# Reading a minibinder's interface with a DUF6673 protein

The target is a DUF6673 domain-containing protein, possibly just one domain of it: MFIWNKEKYPFSILDADTMDKFNAEFVKMLGSLADYEKENSVDGKIYGKGIKEECKIIDAFFNEVLGEGVAEKMFGETYNLADRTSAVKKIYNLTERQLQEEKAKIKEIAKMATGDDKK

The starting design is a 92-residue minibinder: SSDEISEAIKVLAKVFENPGGFSEEKEKLLERALELIKEAEKDPELEKMKDKIEELAKELEEIIKAARKGDYSEVIIELPDLAFALIRILAN

Folding the sequences together gives this model.
């Protein structure tokens, strides 16, 4: 479960389709942000239009990974880039946590078999 | 040029492509990203951002060092912040 502002969204990186979607969309999101800044930087300045466009790029990521309309539920009608980057960090940390928890289960199962700690 | 920073972001993005533990592939990607950031550190077009670029290179060096010591799961949460900081350099 991914939790944002006390709302729960189904998410498991251990699901094969979810893993593939997350990997592809995360790479696409970061690349799109970099491409936007490189193509739209004028005298090295960013304006509110640029913040809005970057928010939309991140919103597309959440909609692809968590489901249609999810970004609107998460962020409402605001264009706060800091909120979006914080949410990206949180879901990334969840992927690492889910993988570590599964690794711990496999290790525990191996210990139950014969008490063999060699794995 | 800003091309070094843009490429570093794309290389770091590939680290996120396969969530999980540390690997030889992830180490090579992190080292390549560090190389690009260090090239950007020397780029006269990025002179006004040099101090920030130096800070980010140092942060990535420490992440790689910690990952090699087995602390990857503790330091990996810093990589999204690093990627977003690099995106902000492109904005300047």
């Amino acid at each position: 479960m991914f939790i944002w502002n006390k709302e729960k969204y189904p998410f498991s990186i251990l699901d094969a389709d979810t893993m593939d979607k997350f990997n592809a969309e995360f790479v696409k999101m970061l690349g799109s942000l970099a491409d936007y800044e490189k193509e739209n930087s004028v005298d090295g300045k960013i304006y509110g239009k640029g913040i809005k466009e970057e928010c939309k790029i991140i919103d597309a990521f959440f909609n692809e990974v968590l489901g249609e309309g999810v970004a609107e539920k998460m962020f409402g009608e605001t264009y706060n880039l800091a909120d979006r980057t914080s949410a990206v960090k949180k879901i990334y940390n969840l992927t690492e946590r889910q993988l570590q928890e599964e690794k711990a289960k496999i290790k525990e199962i191996a210990k139950m078999a014969t008490g063999d700690d060699k794995k | 040029s800003s091309d070094e920073i843009s490429e570093a972001i794309k290389v770091l993005a590939k680290v996120f492509e396969n969530p999980g533990g540390f690997s030889e592939e992830k180490e090579k990607l992190l080292e390549r990203a560090l190389e690009l950031i260090k090239e950007a550190e020397k780029d006269p077009e990025l002179e006004k951002m040099k101090d920030k670029i130096e800070e980010l290179a140092k942060e990535l060096e420490e992440i790689i060092k910690a990952a090699r010591k087995g602390d990857y799961s503790e330091v990996i949460i810093e990589l999204p912040d690093l990627a977003f900081a690099l995106i902000r350099i492109l904005a300047n």

The site is mostly helical. Binder helices 1 and 4 cover a hydrophobic patch formed by target F26, V27, L30, L33, V88 and Y92, bordered by the charges of target D35, E37, K38 and K89.

Every structure and binding verdict here comes from computation rather than experiment. Each variant makes swaps in the binder and is compared with the baseline, the best design up to that point.

## E54K + I77D

What follows from E54K in helix 3 and I77D in helix 4?

Prediction: The variant binds more tightly and becomes the baseline. Binder I77 rests against target N93, whereas D77 forms a salt bridge with target K89. Binder position 54 makes no lasting contact either way, so the new charge pair is the likelier cause, though neither swap is tested alone.

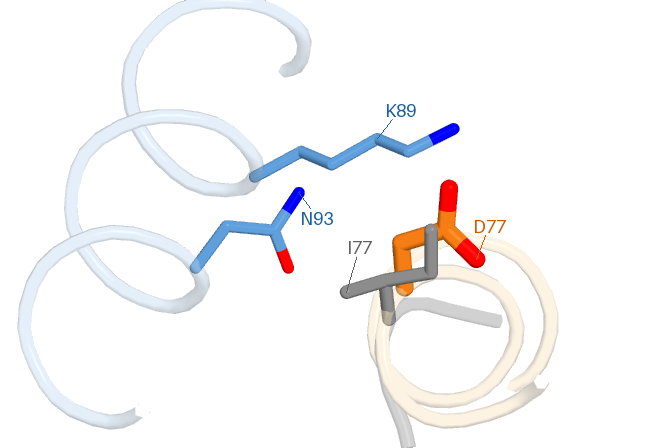
I77D beside target K89 and N93, with the old side chain gray, the new one orange and target residues blue. In every panel, a dashed line is a polar contact in that particular model; the discussion ignores those that don't recur across predictions.

## F16Y + A91T

How does the binder take F16Y in helix 1 with A91T in helix 4?

Prediction: The effect is negative. Binder Y16 keeps phenylalanine's partners, target F26, L30 and Y92, but brings a hydroxyl into greasy surroundings. The bulkier T91 trades a hydrogen bond to target S41 for one to K45, and binder D77 loses its salt bridge. Either swap could be responsible.

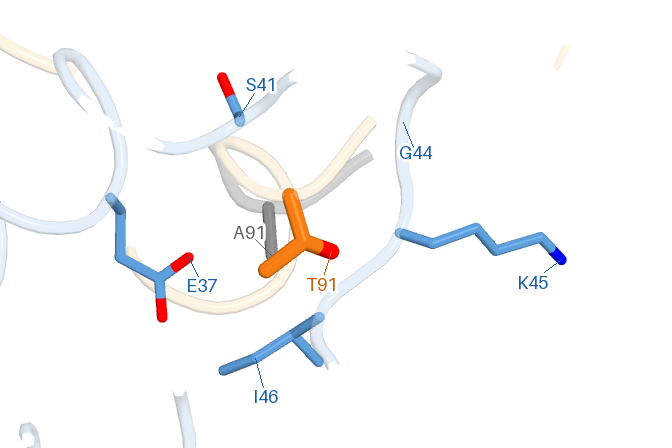
A91T with target E37, S41, G44, K45 and I46.

## F84M + I87V

What happens with F84M and I87V, a turn apart in helix 4?

Prediction: The pair is expected to hurt, and the binder can no longer be placed reliably. In the baseline, binder F84 lies against target L30, L33, T85 and V88, with I87 also meeting L33. A flexible methionine and a shorter valine may fill this patch poorly.

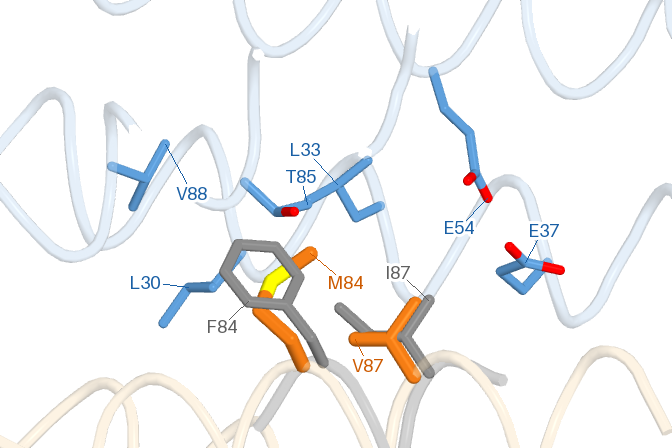
F84M + I87V among target L30, L33, E37, E54, T85 and V88.

## F16L

Does F16L alone make a difference?

Prediction: Binding is about the same, so the baseline stands. Binder L16 keeps target F26 and Y92 but no longer reaches L30. A new backbone hydrogen bond to Y92, which binder P19 now also touches, may compensate.

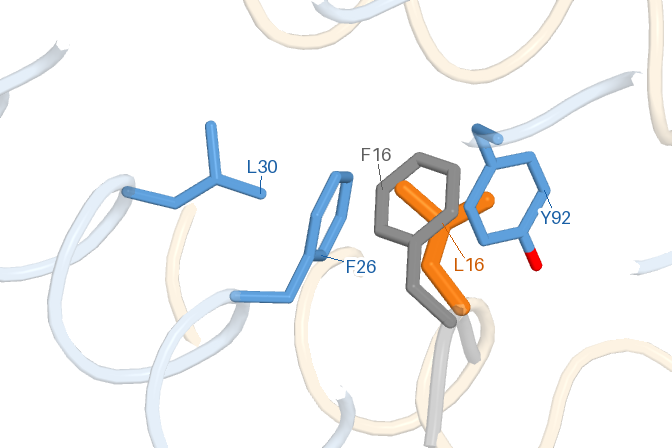
F16L beside target F26, L30 and Y92.

## K10E + I87Q

What about K10E in helix 1 together with I87Q?

Prediction: This variant binds far more weakly, and its position on the target is uncertain. Binder K10 pairs with target D35 in the baseline, so glutamate would turn attraction into repulsion. Q87 would put a polar amide where isoleucine meets target L33. Both are plausible liabilities.

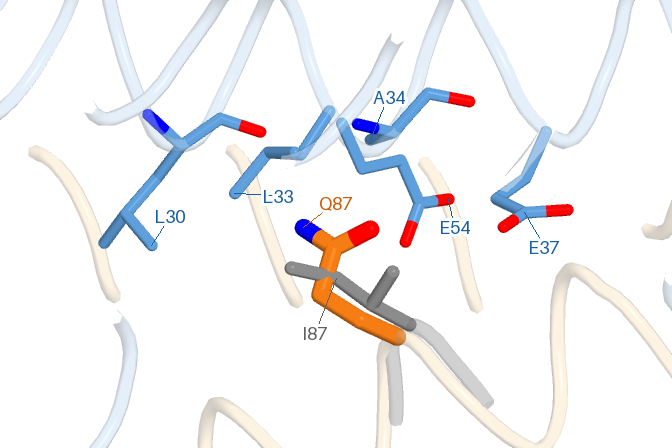
I87Q laid onto the baseline's pose, with target L30, L33, A34, E37 and E54.

## R68K + A91G

How do R68K in helix 3 and A91G fare?

Prediction: The effect is positive, and both swaps carry forward. Binder position 68 stays off the interface. G91 gives up alanine's contact with target I46 and only grazes the region around S41, while binder I87 gains target E37. Removing the methyl may let the helix end settle, though the contacts give no clear explanation.

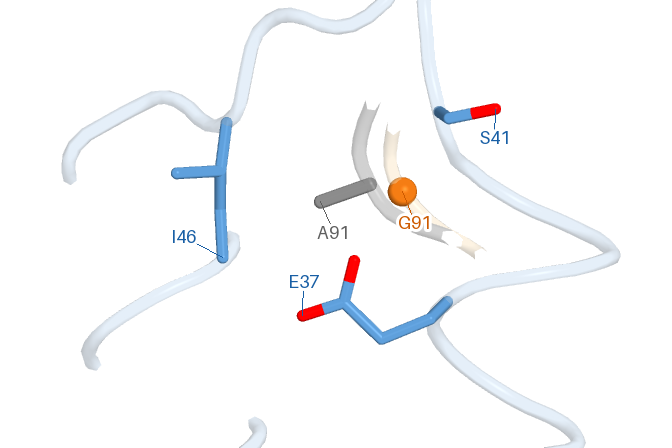
A91G near target E37, S41 and I46.

## G20T + F84M

What comes of pairing G20T, in the loop after helix 1, with F84M?

Prediction: Binding is much weaker, with no dependable placement of the binder. The baseline's G20 makes backbone hydrogen bonds with target E96 and Q100, perhaps using a shape that threonine adopts poorly. F84M again removes the ring from target L33, T85 and V88, but its share of the loss is unknown.

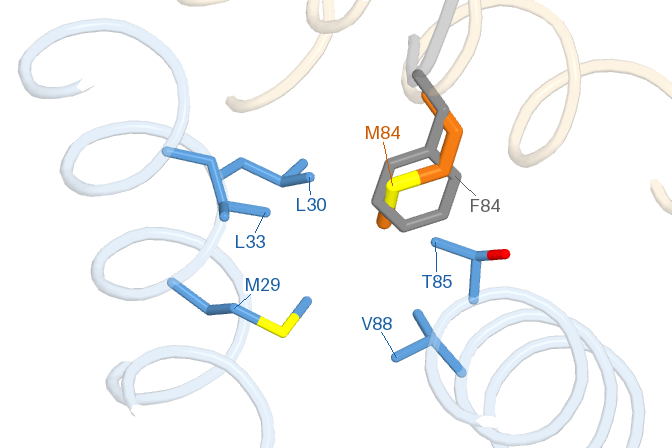
F84M with target M29, L30, L33, T85 and V88.

## L90E

Does a charge near the end of helix 4, L90E, change things?

Prediction: The effect is roughly neutral, and leucine stays. Binder L90 touches target A34, while E90 lies along target E37 and K38 without a salt bridge. This edge position seems to tolerate a polar side chain.

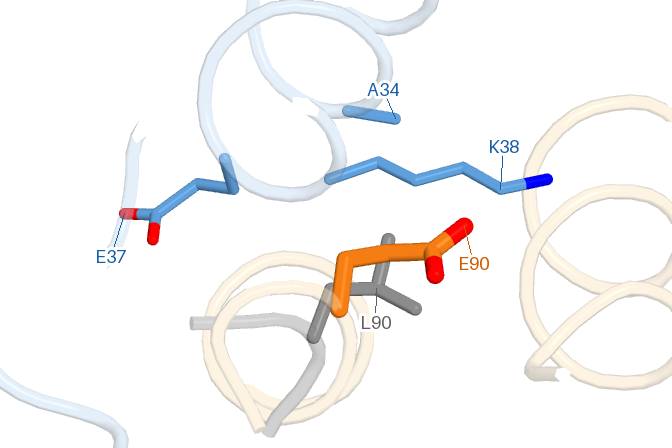
L90E beside target A34, E37 and K38.

## F16L

How does F16L behave in a baseline containing K68 and G91?

Prediction: Here it binds more weakly. Binder L16 again misses target L30, this time without a new hydrogen bond to Y92, and binder R88 loses its salt bridge to target E37. The cost of a smaller side chain apparently depends on the rest of the interface.

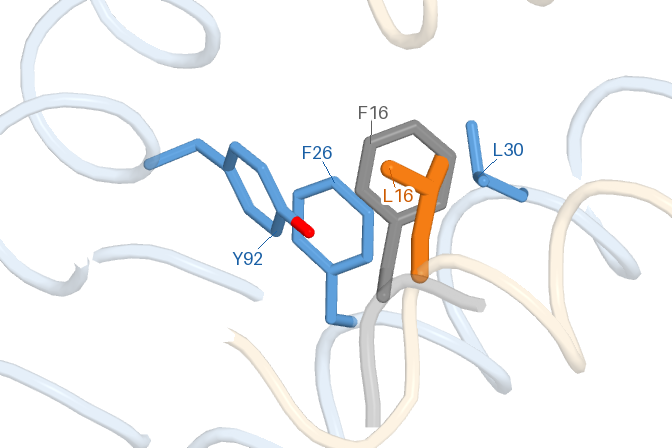
F16L with target F26, L30 and Y92.

## P80I

What does P80I do in the middle of helix 4?

Prediction: The variant binds far more tightly and takes over as the baseline. Binder I80 has the same partners as proline, target K89 and Y92. Nearby, binder F16 gains a backbone hydrogen bond to target Y92, and D77 a hydrogen bond to target N93. Proline lacks the amide hydrogen a helix uses, so isoleucine probably regularizes the helix while offering more hydrophobic surface.

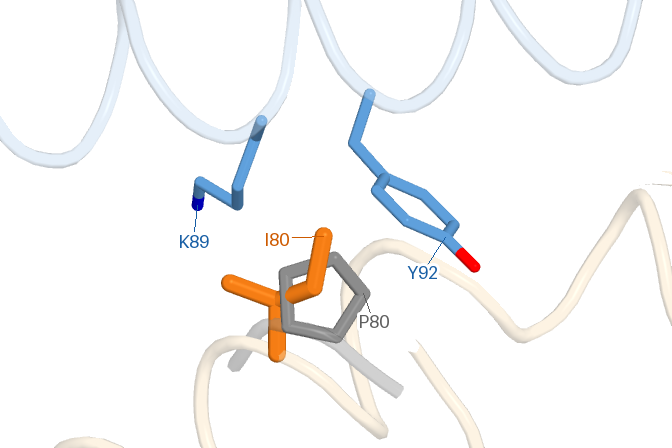
P80I against target K89 and Y92.

## F16I + D77S

Where do F16I and D77S lead?

Prediction: They are expected to hurt badly. Binder I16 falls short of target L30, and the small, uncharged S77 only brushes target K89 and N93. Binder P19 and G21 also lose their contacts with target M19 and E96, respectively, suggesting that the loop loosens too.

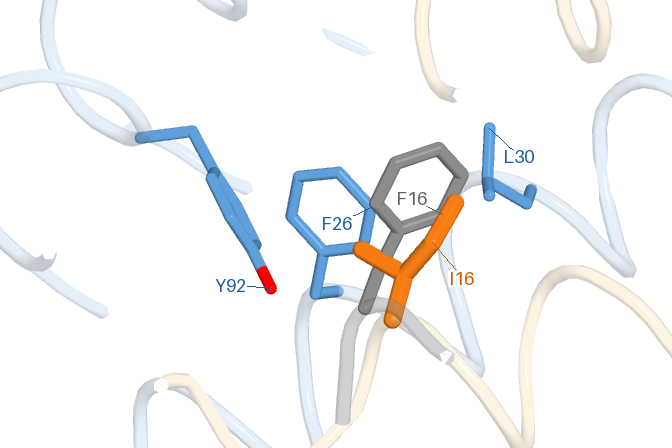
F16I beside target F26, L30 and Y92.

## I9K + L90M

What is the effect of I9K in helix 1 plus L90M?

Prediction: Binding weakens. Binder position 9 hardly meets target A34 with either residue, and M90 shifts from A34 to target E37 and K38. Binder A13 and E17 lose packing against target V27 and N23, so lysine may unsettle helix 1, although the swaps cannot be separated.

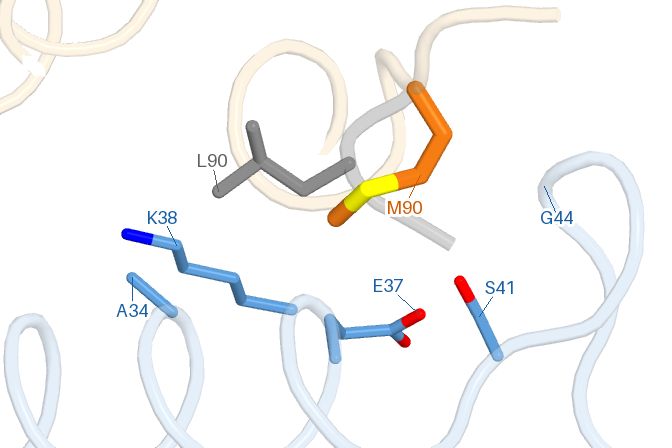
L90M with target A34, E37, K38, S41 and G44.

## E4L + F16L

How does F16L do alongside E4L, near the start of helix 1?

Prediction: Little changes, and neither swap is kept. Binder position 4 has no regular target partner. L16 loses target L30 but retains the backbone hydrogen bond to Y92, resembling the earlier neutral result.

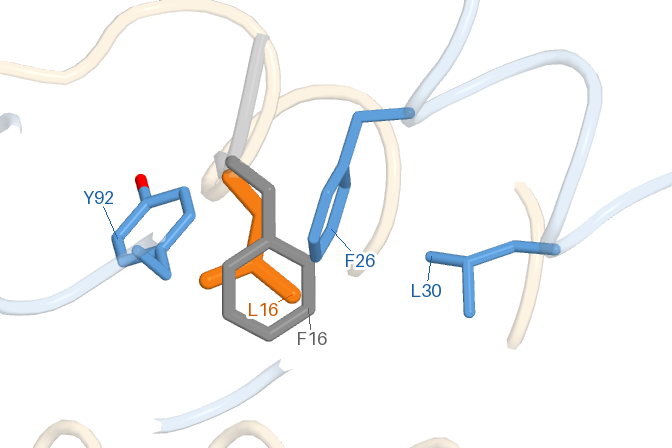
F16L among target F26, L30 and Y92.

## D77H + D81E

What happens when helix 4 receives D77H and D81E?

Prediction: The effect is strongly negative. Binder E81 preserves the salt bridge to target K89, but H77 makes only glancing contact with K89 and loses the hydrogen bond to target N93. That points toward histidine, though the longer glutamate may contribute.

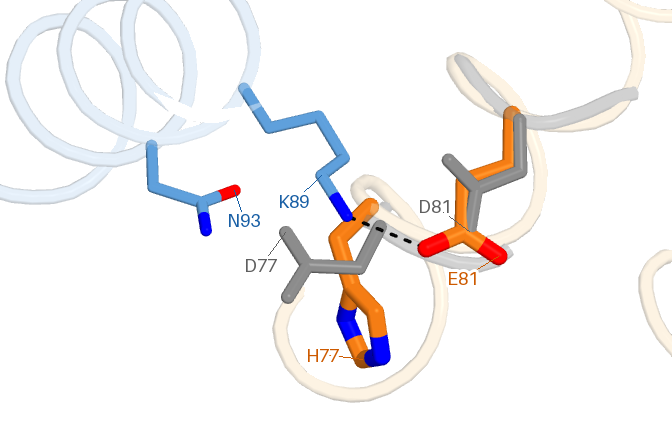
D77H + D81E beside target K89 and N93.

## D77I + G91A

What if D77I and G91A restore the starting residues?

Prediction: The variant binds more weakly. Binder I77 touches target K89, but its side chain cannot hydrogen-bond to N93. A91 regains target I46, while binder F84 and I87 lose target L33 and A34, respectively. Contact at the helix end may come at the center's expense.

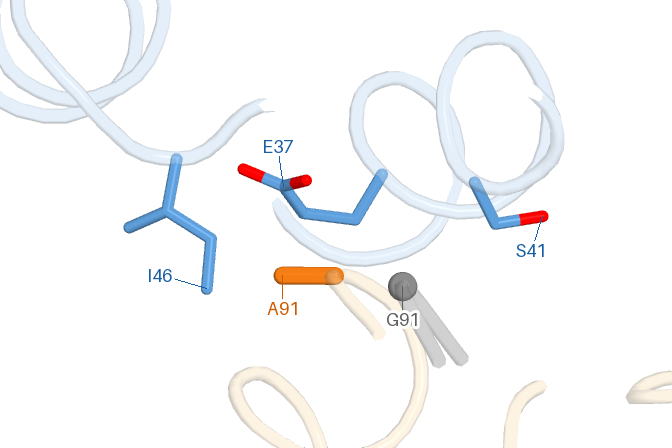
G91A near target E37, S41 and I46.

## S6E + K26W

How do S6E in helix 1 and K26W in helix 2 perform?

Prediction: Together they are expected to hurt. Binder E6 gains a salt bridge to target K38, but W26 finds no steady partner where lysine grazes target E96. Binder R88 also loses its bridge to target E54, and P19 its contact with target M19. An added charge pair does not guarantee a net gain.

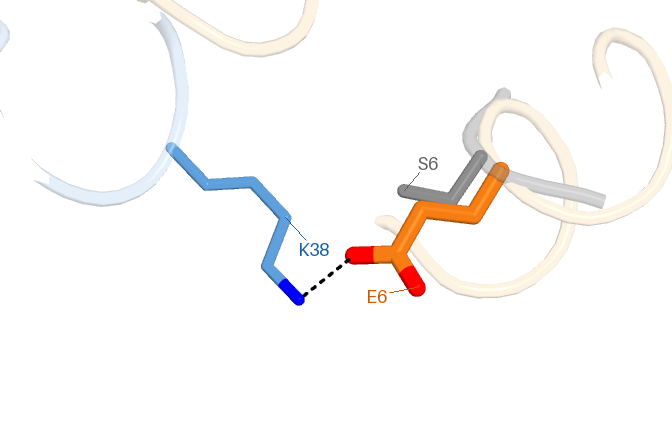
S6E beside target K38.

## What this target wants

The best design carries E54K + R68K + I77D + P80I + A91G. It is predicted to bind far more tightly than the start, with a confidently modelled interface: SSDEISEAIKVLAKVFENPGGFSEEKEKLLERALELIKEAEKDPELEKMKDKIKELAKELEEIIKAAKKGDYSEVIDELIDLAFALIRILGN

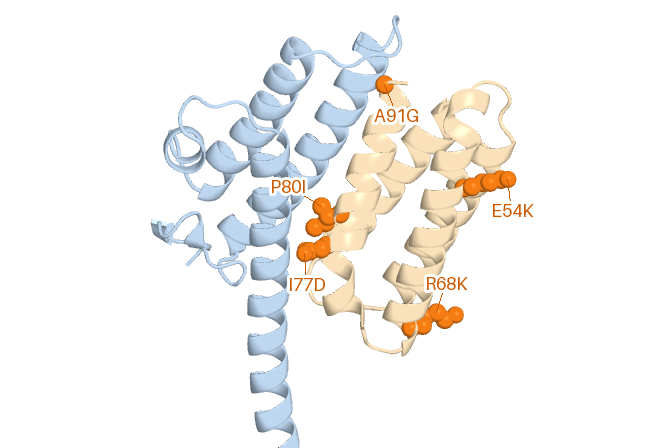
The final complex, with the target pale blue, the binder pale orange and side chains that differ from the start as orange spheres.

The predictions favor a hydrophobic center: binder F16 against target F26, L30 and Y92, F84 against target L33, T85 and V88, and I87 against target L30, L33 and A34. Leucine at binder position 16 is sometimes tolerated but never helps. Isoleucine in place of proline at position 80 gives the clearest single gain.

Around that center, they favor binder aspartates at 77 and 81 facing target K89, with D77 also reaching N93, and binder R88 pairing with target E37 and E54. Glycine appears to suit binder position 20, beside target E96, and position 91 at the helix end. Position 90 is more forgiving.

The changes to avoid are replacing binder F84 or D77, making I87 smaller or polar, and adding bulk at 20 or 91. These cautions remain inferences, since each comes from variants with paired swaps.